# Fitting an antibody to a SpoIIAA-like protein

How does an antibody grip a surface where greasy side chains, charges and exposed backbone lie side by side? It must cover the hydrophobic groups while finding partners for the polar groups it takes away from water. That is the problem posed by this SpoIIAA-like protein from Pontibacter akesuensis.

Target sequence: MIIYHNSIITLDYNPATDILSVALPDMQAHSISEVEHCLDIIAEHIVSYDVKKLLLDSSKAVVEVGDEAYRSLILQFSRQLMKTRLQKVARIATPVASQEHRANLVAEEVHQLNPAVAYENFTGRAAALDWLLL

Starting antibody Fv: VH: QVQLVESGGGLVKPGGSLRLSCAASGFTFSSVWMSWVRQAPGKGLEWVGRILVKALDYTTDYAAPVKGRFTFSRDDSKNTLYLQMSSLKTEDTALYYCTTEHEFLPDTLKGFDYWGQGTLVTVSS VL: DIQMTQSPSSLSASVGDRVTITCRASQSVKKMLNWYQQKPGKAPKFLIYAAKRLAGGVPSRFRGSGSGTDFTLTISSLQPEDFATYYCQQAFTITPTFGQGTKVEIK

Predicted complex (target, then binder):
């Protein structure tokens, strides 16, 4: 069920599984403030729907910002999620190795910040969904 | 000023077909999710279905009683929503409203906030 | 589909009375519940969203509350323009469903 749509993201929520799915587009054409706004929208819907399981599809997401700006965005998003009852996050990885390396470094910091949330990276959607359902 | 004006209702026999229209003004029609809601005489409200926007491929959702018999479409250049009804049954007799479906941030809830006056469809032998 | 059951089906009340209408969902709809007001011969009017938020132009005598399966609409001091039929509606699933309605009549 699509519960939100704008020019950048679409939020798809399945009430039967309690999974919120978000496909992140190629972010090269978007400012850091636009990306931050999208992350805020995701967090707001997690609160409103009391979402327990999040699927982040980053497979097409190319974010051309400096490493510190990227880290700040993700840590801020993680702090917002600490205020929720979210239990599991599955991420579908981008095929861009340098971006995955940066993502993995930040993911270690996020885990230290919020160790109660299970987090896993996947190469495909089917495996990510199977893991969220465990 | 938001306005929704339905038309095309009338008397039709069971098994017949009818096309309803909803003319919209006072808002950016192409950006808004649209629904049909019906009300049988002396009865409550029943959601019939919705149609999304172009960016979402005009995806449609239908209530179970009408699925396969009703088809929604929209013409964003004419600010008009359409309901094509076929294989009509006596239980389809109702006043048909078109309505807008908006999300209310920060509460992220969708609601049917603007309604037309309705157009009456009577299915009788 | 989620069934929505309103109670009572009708009630009679006087101007100035406190009126309470209940809505029960067959399963949790979290806070995704709307209320509508419909006067005879008129289209429904959007009244309350997210269980408790007033739509624009709705008087403060209307109050919504609840979450999960049990919701209430309260009119703290009934006015002549409040005699109408009230509907709850869940917005939690792809198929929104309405309660059967509660008719509020003059005593």
């Amino acid at each position: 069920m699509i519960i939100y749509h704008n020019s950048i993201i679409t939020l798809d929520y399945n009430p039967a599984t309690d999974i919120l799915s978000v496909a992140l587009p190629d972010m090269q054409a978007h400012s850091i403030s636009e990306v931050e706004h999208c992350l805020d929208i995701i967090a707001e819907h997690i609160v409103s729907y009391d979402v327990k399981k999040l699927l982040l599809d980053s497979s097409k997401a190319v974010v051309e910002v400096g490493d510190e700006a990227y880290r700040s965005l993700i840590l801020q998003f993680s702090r917002q999620l600490m205020k929720t009852r979210l239990q599991k996050v599955a991420r579908i990885a981008t095929p861009v190795a340098s971006q995955e390396h940066r993502a993995n470094l930040v993911a270690e910091e996020v885990h230290q910040l919020n160790p109660a949330v299970a987090y896993e990276n996947f190469t495909g959607r089917a495996a990510a969904l199977d893991w969220l359902l465990l | 000023q938001v306005q929704l004006v339905e038309s095309g209702g009338g008397l039709v026999k069971p098994g017949g077909s009818l096309r309803l229209s909803c003319a919209a003004s006072g808002f950016t029609f192409s950006s808004v999710w649209m629904s049909w809601v019906r009300q049988a005489p002396g009865k409550g409200l029943e959601w019939v279905g919705r149609i999304l926007v172009k960016a979402l491929d005009y995806t449609t959702d239908y209530a179970a009683p009408v699925k396969g018999r009703f088809t929604f479409s929209r013409d964003d250049s004419k600010n008009t929503l359409y309901l094509q009804m076929s294989s009509l049954k006596t239980e389809d007799t109702a006043l048909y409203y078109c309505t807008t479906e908006h999300e209310f941030l920060p509460d992220t809830l969708k609601g049917f906030d603007y309604w037309g006056q309705g157009t009456l469809v009577t299915v009788s032998s | 589909d989620i069934q929505m059951t309103q109670s009572p089906s009708s009630l009679s009340a006087s101007v100035g009375d406190r009126v309470t209408i209940t809505c029960r969902a067959s399963q949790s709809v979290k806070k995704m519940l709307n209320w509508y007001q419909q006067k005879p011969g008129k289209a429904p009017k959007f009244l309350i969203y997210a269980a408790k938020r007033l739509a624009g132009g709705v008087p403060s005598r209307f109050r919504g509350s609840g979450s999960g399966t049990d919701f209430t609409l309260t009119i703290s001091s009934l006015q002549p323009e409040d005699f109408a039929t009230y509907y709850c509606q869940q917005a939690f699933t792809i198929t929104p469903t309405f309660g059967q309605g509660t008719k509020v009549e003059i005593k």

All structures and binding effects here come from computer prediction, not laboratory measurement. Numbering runs sequentially along each chain. Antibody residues are marked VH or VL, and unmarked residues belong to the target. Each variant is made from, and compared with, the baseline: the best design so far.

## VH L56T and VL K31S

What happens when both side chains become small alcohols? The variant is predicted to bind far worse. In the baseline, VH Leu56 rests against Ile2 and His5, and VL Lys31 against Ser48. Shortening them may remove useful surface, but the model cannot place the variant reliably.

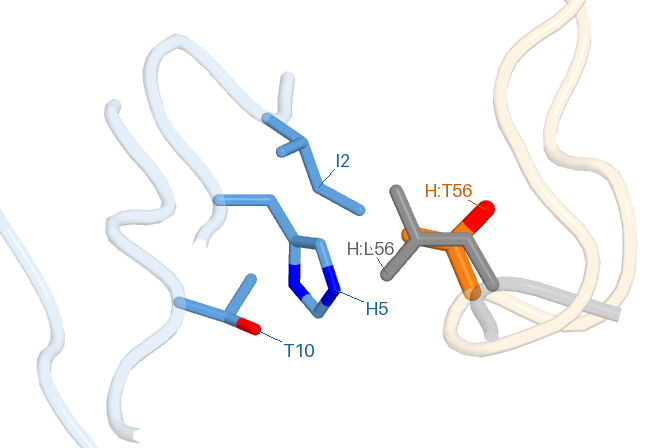
VH L56T near target Ile2, His5 and Thr10, with the old side chain gray, the new one orange and target residues blue. Only one of the repeated predictions is pictured each time, with dashes for its possible hydrogen bonds; some don't hold up in repeat predictions, and the text doesn't count them.

## VH L109F, VL K31R and VL P96F

How do two aromatic rings and an arginine fare? Together they are predicted to strengthen binding greatly, and this variant becomes the baseline. VH Phe109 reaches Ser48, where the leucine had no steady contact. VL Arg31 gives up the lysine's contact with Ser48, and VL position 96 has no steady partner before or after.

Elsewhere, VH Arg50 gains a hydrogen bond to the Ile2 backbone, and VH Leu52 meets that residue's side chain. VL Lys30 moves its salt bridge from Asp18 to Asp50 and loses two backbone hydrogen bonds. The loops may be seated better, though no single substitution can take the credit.

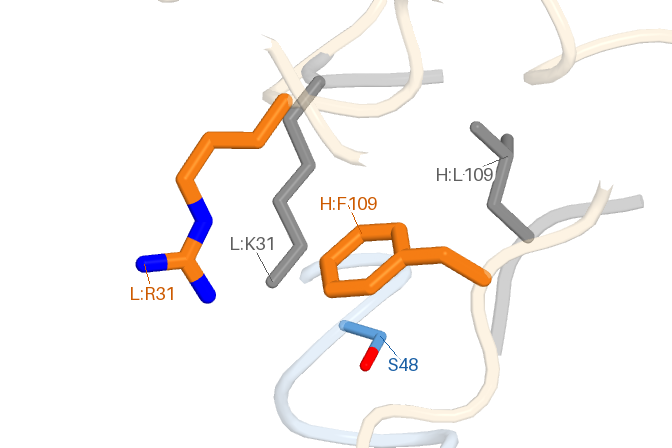
VL K31R and VH L109F with target Ser48.

## VH T108S and VL I94F

Can one position shrink while another grows? This pair is a much poorer predicted binder, with no dependable pose. VH Thr108 lies against Glu44 and His45 and hydrogen-bonds to Ser48, while VL Ile94 touches Met1. Either the lost methyl group or the added ring could be responsible.

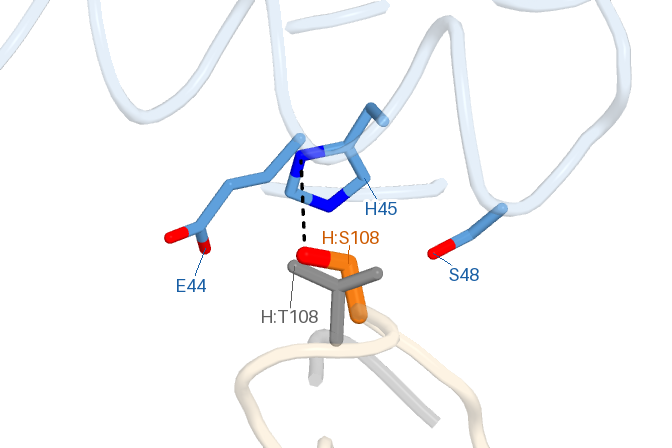
VH T108S with target Glu44, His45 and Ser48.

## VH L56N

Can an amide replace a leucine of similar size in CDR-H2? Predicted binding weakens sharply. VH Asn56 hydrogen-bonds to Tyr4, but the leucine's packing on Ile2 and His5 disappears, as do contacts of VH Thr108 with Glu44 and VL Thr93 with Pro15. This lone substitution suggests that hydrophobic cover matters more here than a hydrogen bond, which also fits the earlier threonine variant.

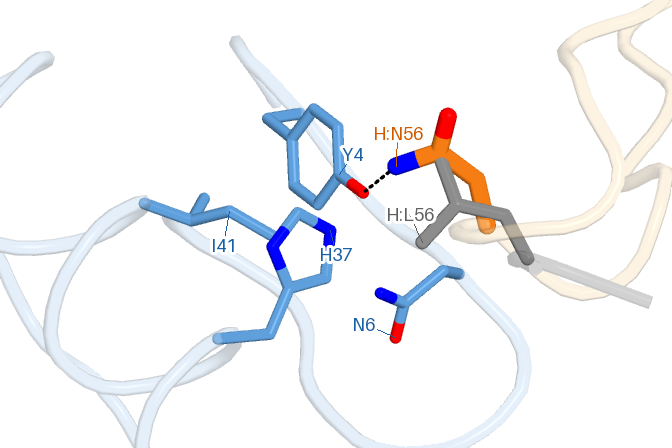
VH L56N with target Tyr4, Asn6, His37 and Ile41, the old binder overlaid on the new pose.

## VH K110W

What does tryptophan do at this CDR-H3 position? It is predicted to weaken binding severely, leaving the pose uncertain. VH Lys110 lies along Ile3 and hydrogen-bonds to its backbone. A broad, rigid indole may not fit where that flexible chain does.

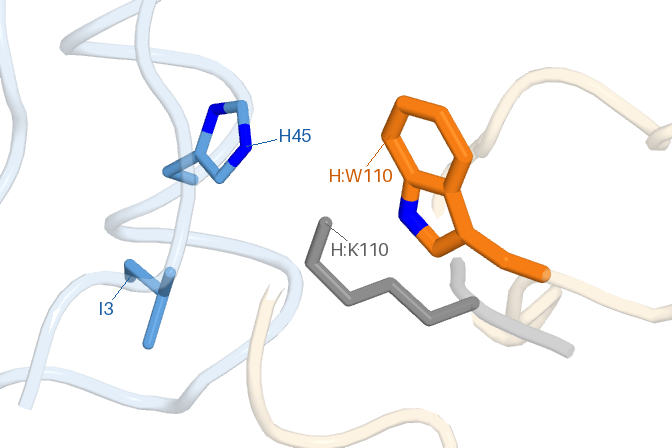
VH K110W with target Ile3 and His45.

## VH E103P, VL F92R and VL T93V

What follows from changing both CDR3 loops this way? The result is a far poorer predicted binder that the model cannot position confidently. In the baseline, VH Glu103 touches Tyr4 and hydrogen-bonds to His45, VL Phe92 nestles against Tyr13, Pro15 and Tyr49, and VL Thr93 touches Pro15. Arginine could be unwelcome among those rings, or proline could distort CDR-H3.

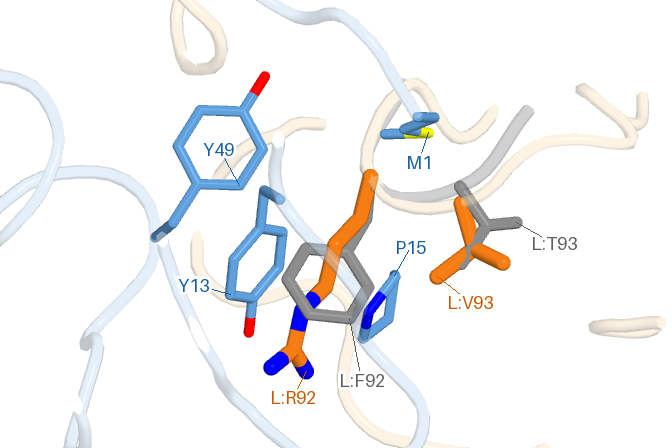
VL F92R and T93V with target Met1, Tyr13, Pro15 and Tyr49, the variant overlaid on the baseline pose.

## VH A55V, VH E103K and VL F92L

How does a charge reversal combine with two hydrophobic swaps? The variant is predicted to bind much worse, in a different pose. VH Val55 meets His37 instead of His5, and VH Lys103 keeps none of the glutamate's contacts. VL Leu92 touches Met1 and Tyr49, with a backbone hydrogen bond to the latter, but leaves Tyr13 and Pro15. The smaller leucine may span this patch less well, though the shifted pose obscures the cause.

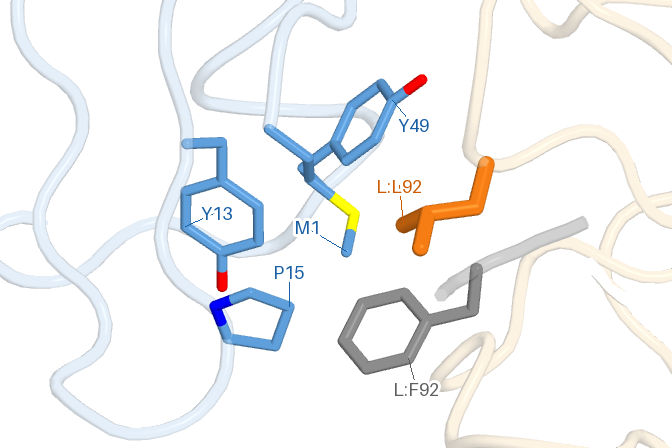
VL F92L with target Met1, Tyr13, Pro15 and Tyr49.

## VH L52F, VH P106V and VH T108S

What do these three heavy-chain substitutions do? They are predicted to weaken binding greatly, and no trustworthy pose emerges. They alter VH Leu52 on Ile2, VH Pro106, which only grazes Glu44, and VH Thr108 beside Glu44, His45 and Ser48. Crowding at Ile2, a looser loop or the lost methyl group could each contribute.

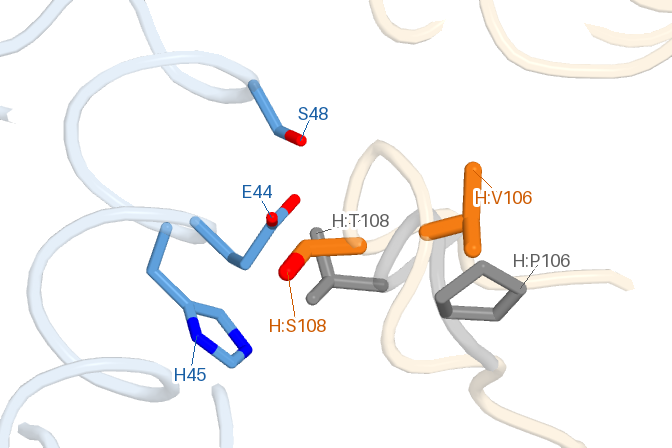
VH T108S and P106V with target Glu44, His45 and Ser48.

## VH W33F and VH E103D

Do smaller relatives do the same jobs? This variant is predicted to bind worse. VH Trp33 spans Ile2, Ile3 and Tyr4, whereas phenylalanine reaches only Ile2. VH Asp103 keeps the hydrogen bond to His45 but loses Tyr4. VH Ala55 also leaves His5, and VH Leu56 leaves Ile2. Thinner coverage of the target's first strand is a likely explanation.

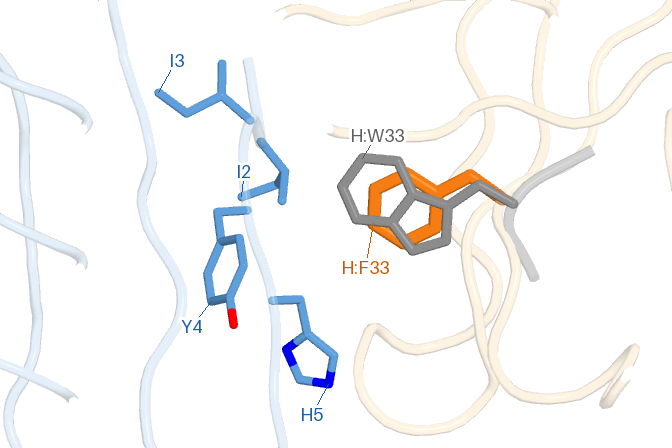
VH W33F with target Ile2, Ile3, Tyr4 and His5.

## VH D107N and VH T108Y

What about removing a charge and adding a ring in CDR-H3? The pair is a better predicted binder and becomes the baseline. VH Asn107 keeps the backbone hydrogen bond to Ser48 and adds one to Glu44, an acid that aspartate would tend to repel. VH Tyr108 retains Glu44 and His45 and extends to Tyr4. These gains apparently outweigh two lost hydrogen bonds, from VH Thr108 to Ser48 and from VH Glu103 to His45.

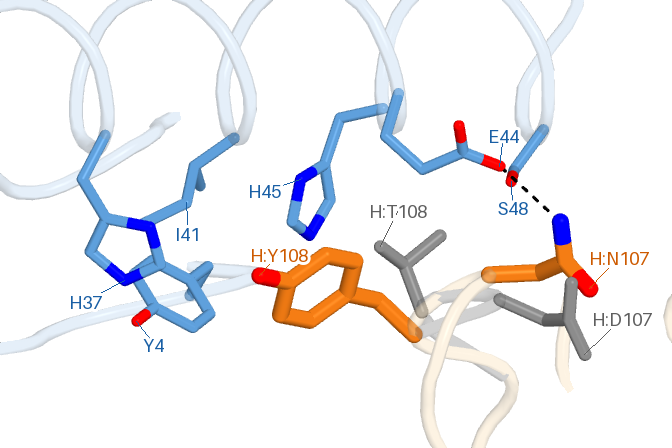
VH T108Y and D107N with target Tyr4, His37, Ile41, Glu44, His45 and Ser48.

## VL M32I

Does a branched side chain differ from methionine in CDR-L1? Isoleucine is predicted to strengthen binding and is carried forward. It keeps Tyr49 while letting go of Ser48. Nearby, VL Lys30 returns its salt bridge from Asp50 to Asp18 and regains hydrogen bonds to the Tyr49 and Asp50 backbones. The stiffer side chain may help position that lysine.

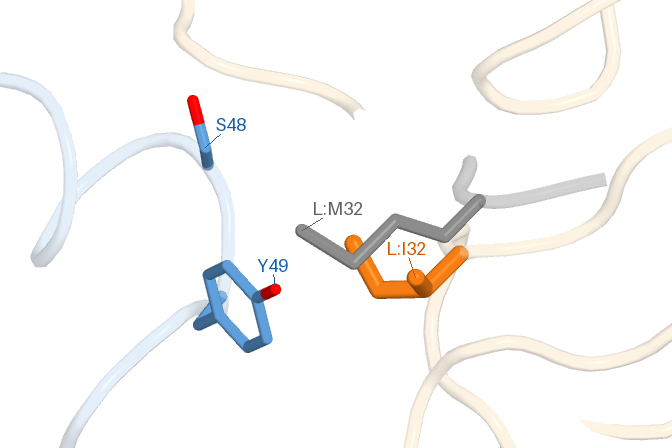
VL M32I with target Ser48 and Tyr49.

## VH F104P and VH Y108S

How does CDR-H3 respond to losing two aromatics? Predicted binding is far worse. VH Tyr108, which by now covers Tyr4, Ile41, Glu44 and His45, gives way to a serine with just a hydrogen bond to His45. VH Asn107 loses its bond to Ser48, although VH Lys110 gains packing on Ile3 and VL Ile32 on Ser48. Neither residue at VH position 104 holds the target, so any effect of proline probably runs through loop shape.

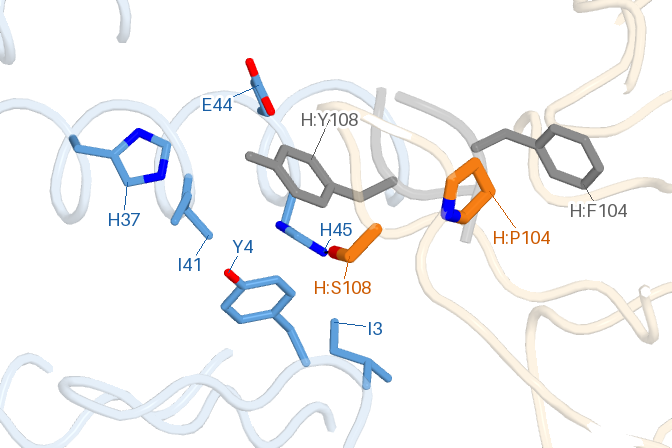
VH Y108S and F104P with target Ile3, Tyr4, His37, Ile41, Glu44 and His45.

## VH W33I and VL I94F

Can an aromatic be given up in one chain and added in the other? This variant is predicted to bind far worse and cannot be placed with confidence. Isoleucine seems too small to match VH Trp33 across Ile2, Ile3 and Tyr4, while phenylalanine may crowd Met1, the partner of VL Ile94.

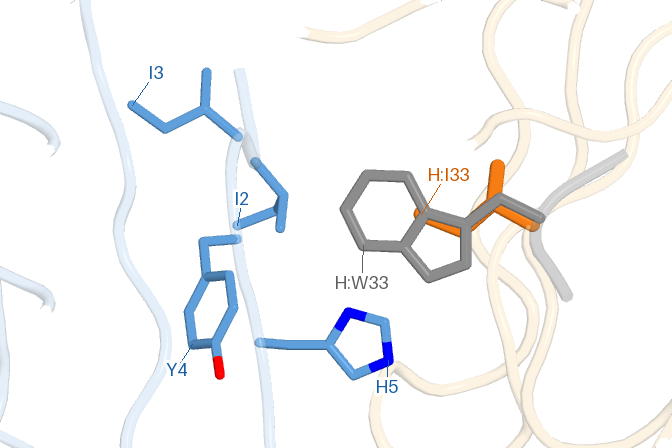
VH W33I with target Ile2, Ile3, Tyr4 and His5.

## VH A55E, VH Y108S and VH K110L

How does this serine fare with different companions? Predicted binding is essentially unchanged, so the baseline stays. VH Glu55 only brushes His5, where alanine packed. VH Ser108 keeps just Tyr4, and VH Leu110 trades a backbone hydrogen bond for packing on Ile3. VH Glu103 leaves Tyr4, VH Asn107 loses its bond to Ser48, and VL Lys30 loses Asp18 while settling against Tyr49.

VH Phe109 now covers Glu44 and His45, perhaps standing in for the tyrosine. Serine at VH position 108 can therefore be tolerated in some company.

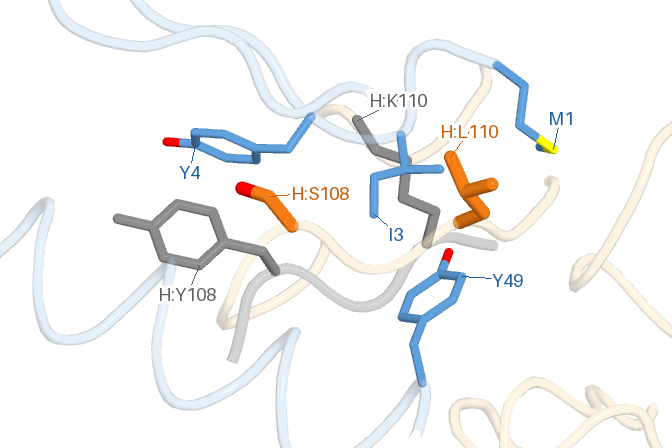
VH Y108S and K110L with target Met1, Ile3, Tyr4 and Tyr49, the old binder overlaid on the new pose.

## VH E103A, VH Y108N and VL I94W

What if CDR-H3 is trimmed while CDR-L3 gains bulk? The variant is a much poorer predicted binder, without a reliable pose. Both VH substitutions shorten side chains that touch Tyr4, and tryptophan may be too large beside Met1. Their separate effects are unknown.

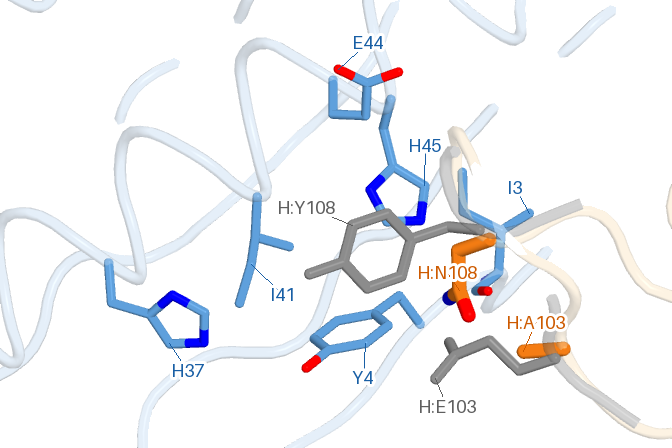
VH Y108N and E103A with target Ile3, Tyr4, His37, Ile41, Glu44 and His45, the variant overlaid on the baseline pose.

## What the target wants from a binder

The best design carries VH D107N, T108Y and L109F with VL K31R, M32I and P96F. It is predicted to bind far better than the start, with a confidently modelled interface.

Final sequence: VH: QVQLVESGGGLVKPGGSLRLSCAASGFTFSSVWMSWVRQAPGKGLEWVGRILVKALDYTTDYAAPVKGRFTFSRDDSKNTLYLQMSSLKTEDTALYYCTTEHEFLPNYFKGFDYWGQGTLVTVSS VL: DIQMTQSPSSLSASVGDRVTITCRASQSVKRILNWYQQKPGKAPKFLIYAAKRLAGGVPSRFRGSGSGTDFTLTISSLQPEDFATYYCQQAFTITFTFGQGTKVEIK

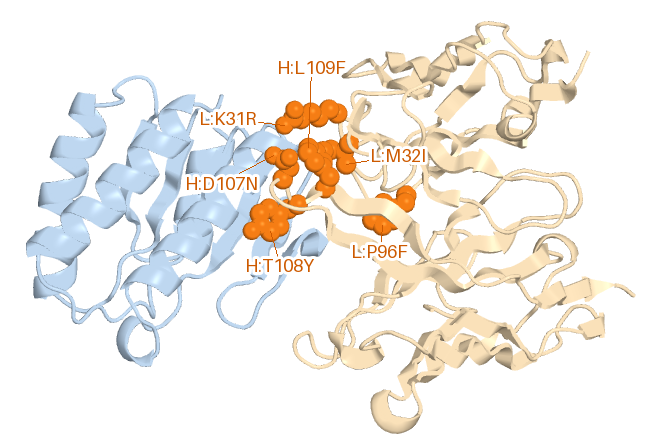
The final complex, with the target pale blue, the binder pale orange and side chains that differ from the start as orange spheres.

Along the target's first strand, the predictions favor broad hydrophobic cover from VH Trp33, Leu52 and Leu56, with VH Arg50 and Lys110 hydrogen-bonding to its backbone and VH Glu103 touching Tyr4. At the helix bearing Glu44, His45 and Ser48, they favor a neutral hydrogen-bond donor at VH 107 and aromatic cover from VH 108 or 109.

Around Tyr49, they favor branched VL Ile32, aromatic VL Phe92 reaching Tyr13 and Pro15, and positive VL Lys30 near Asp18. VL Ile94 and Phe96 cover Met1.

The clearest things to avoid are asparagine at VH 56 and tryptophan at VH 110. Shrinking VH Trp33, replacing VH Glu103 or VL Phe92, and putting an aromatic at VL 94 also accompany poorer predicted binding, but these changes are only tested in combination.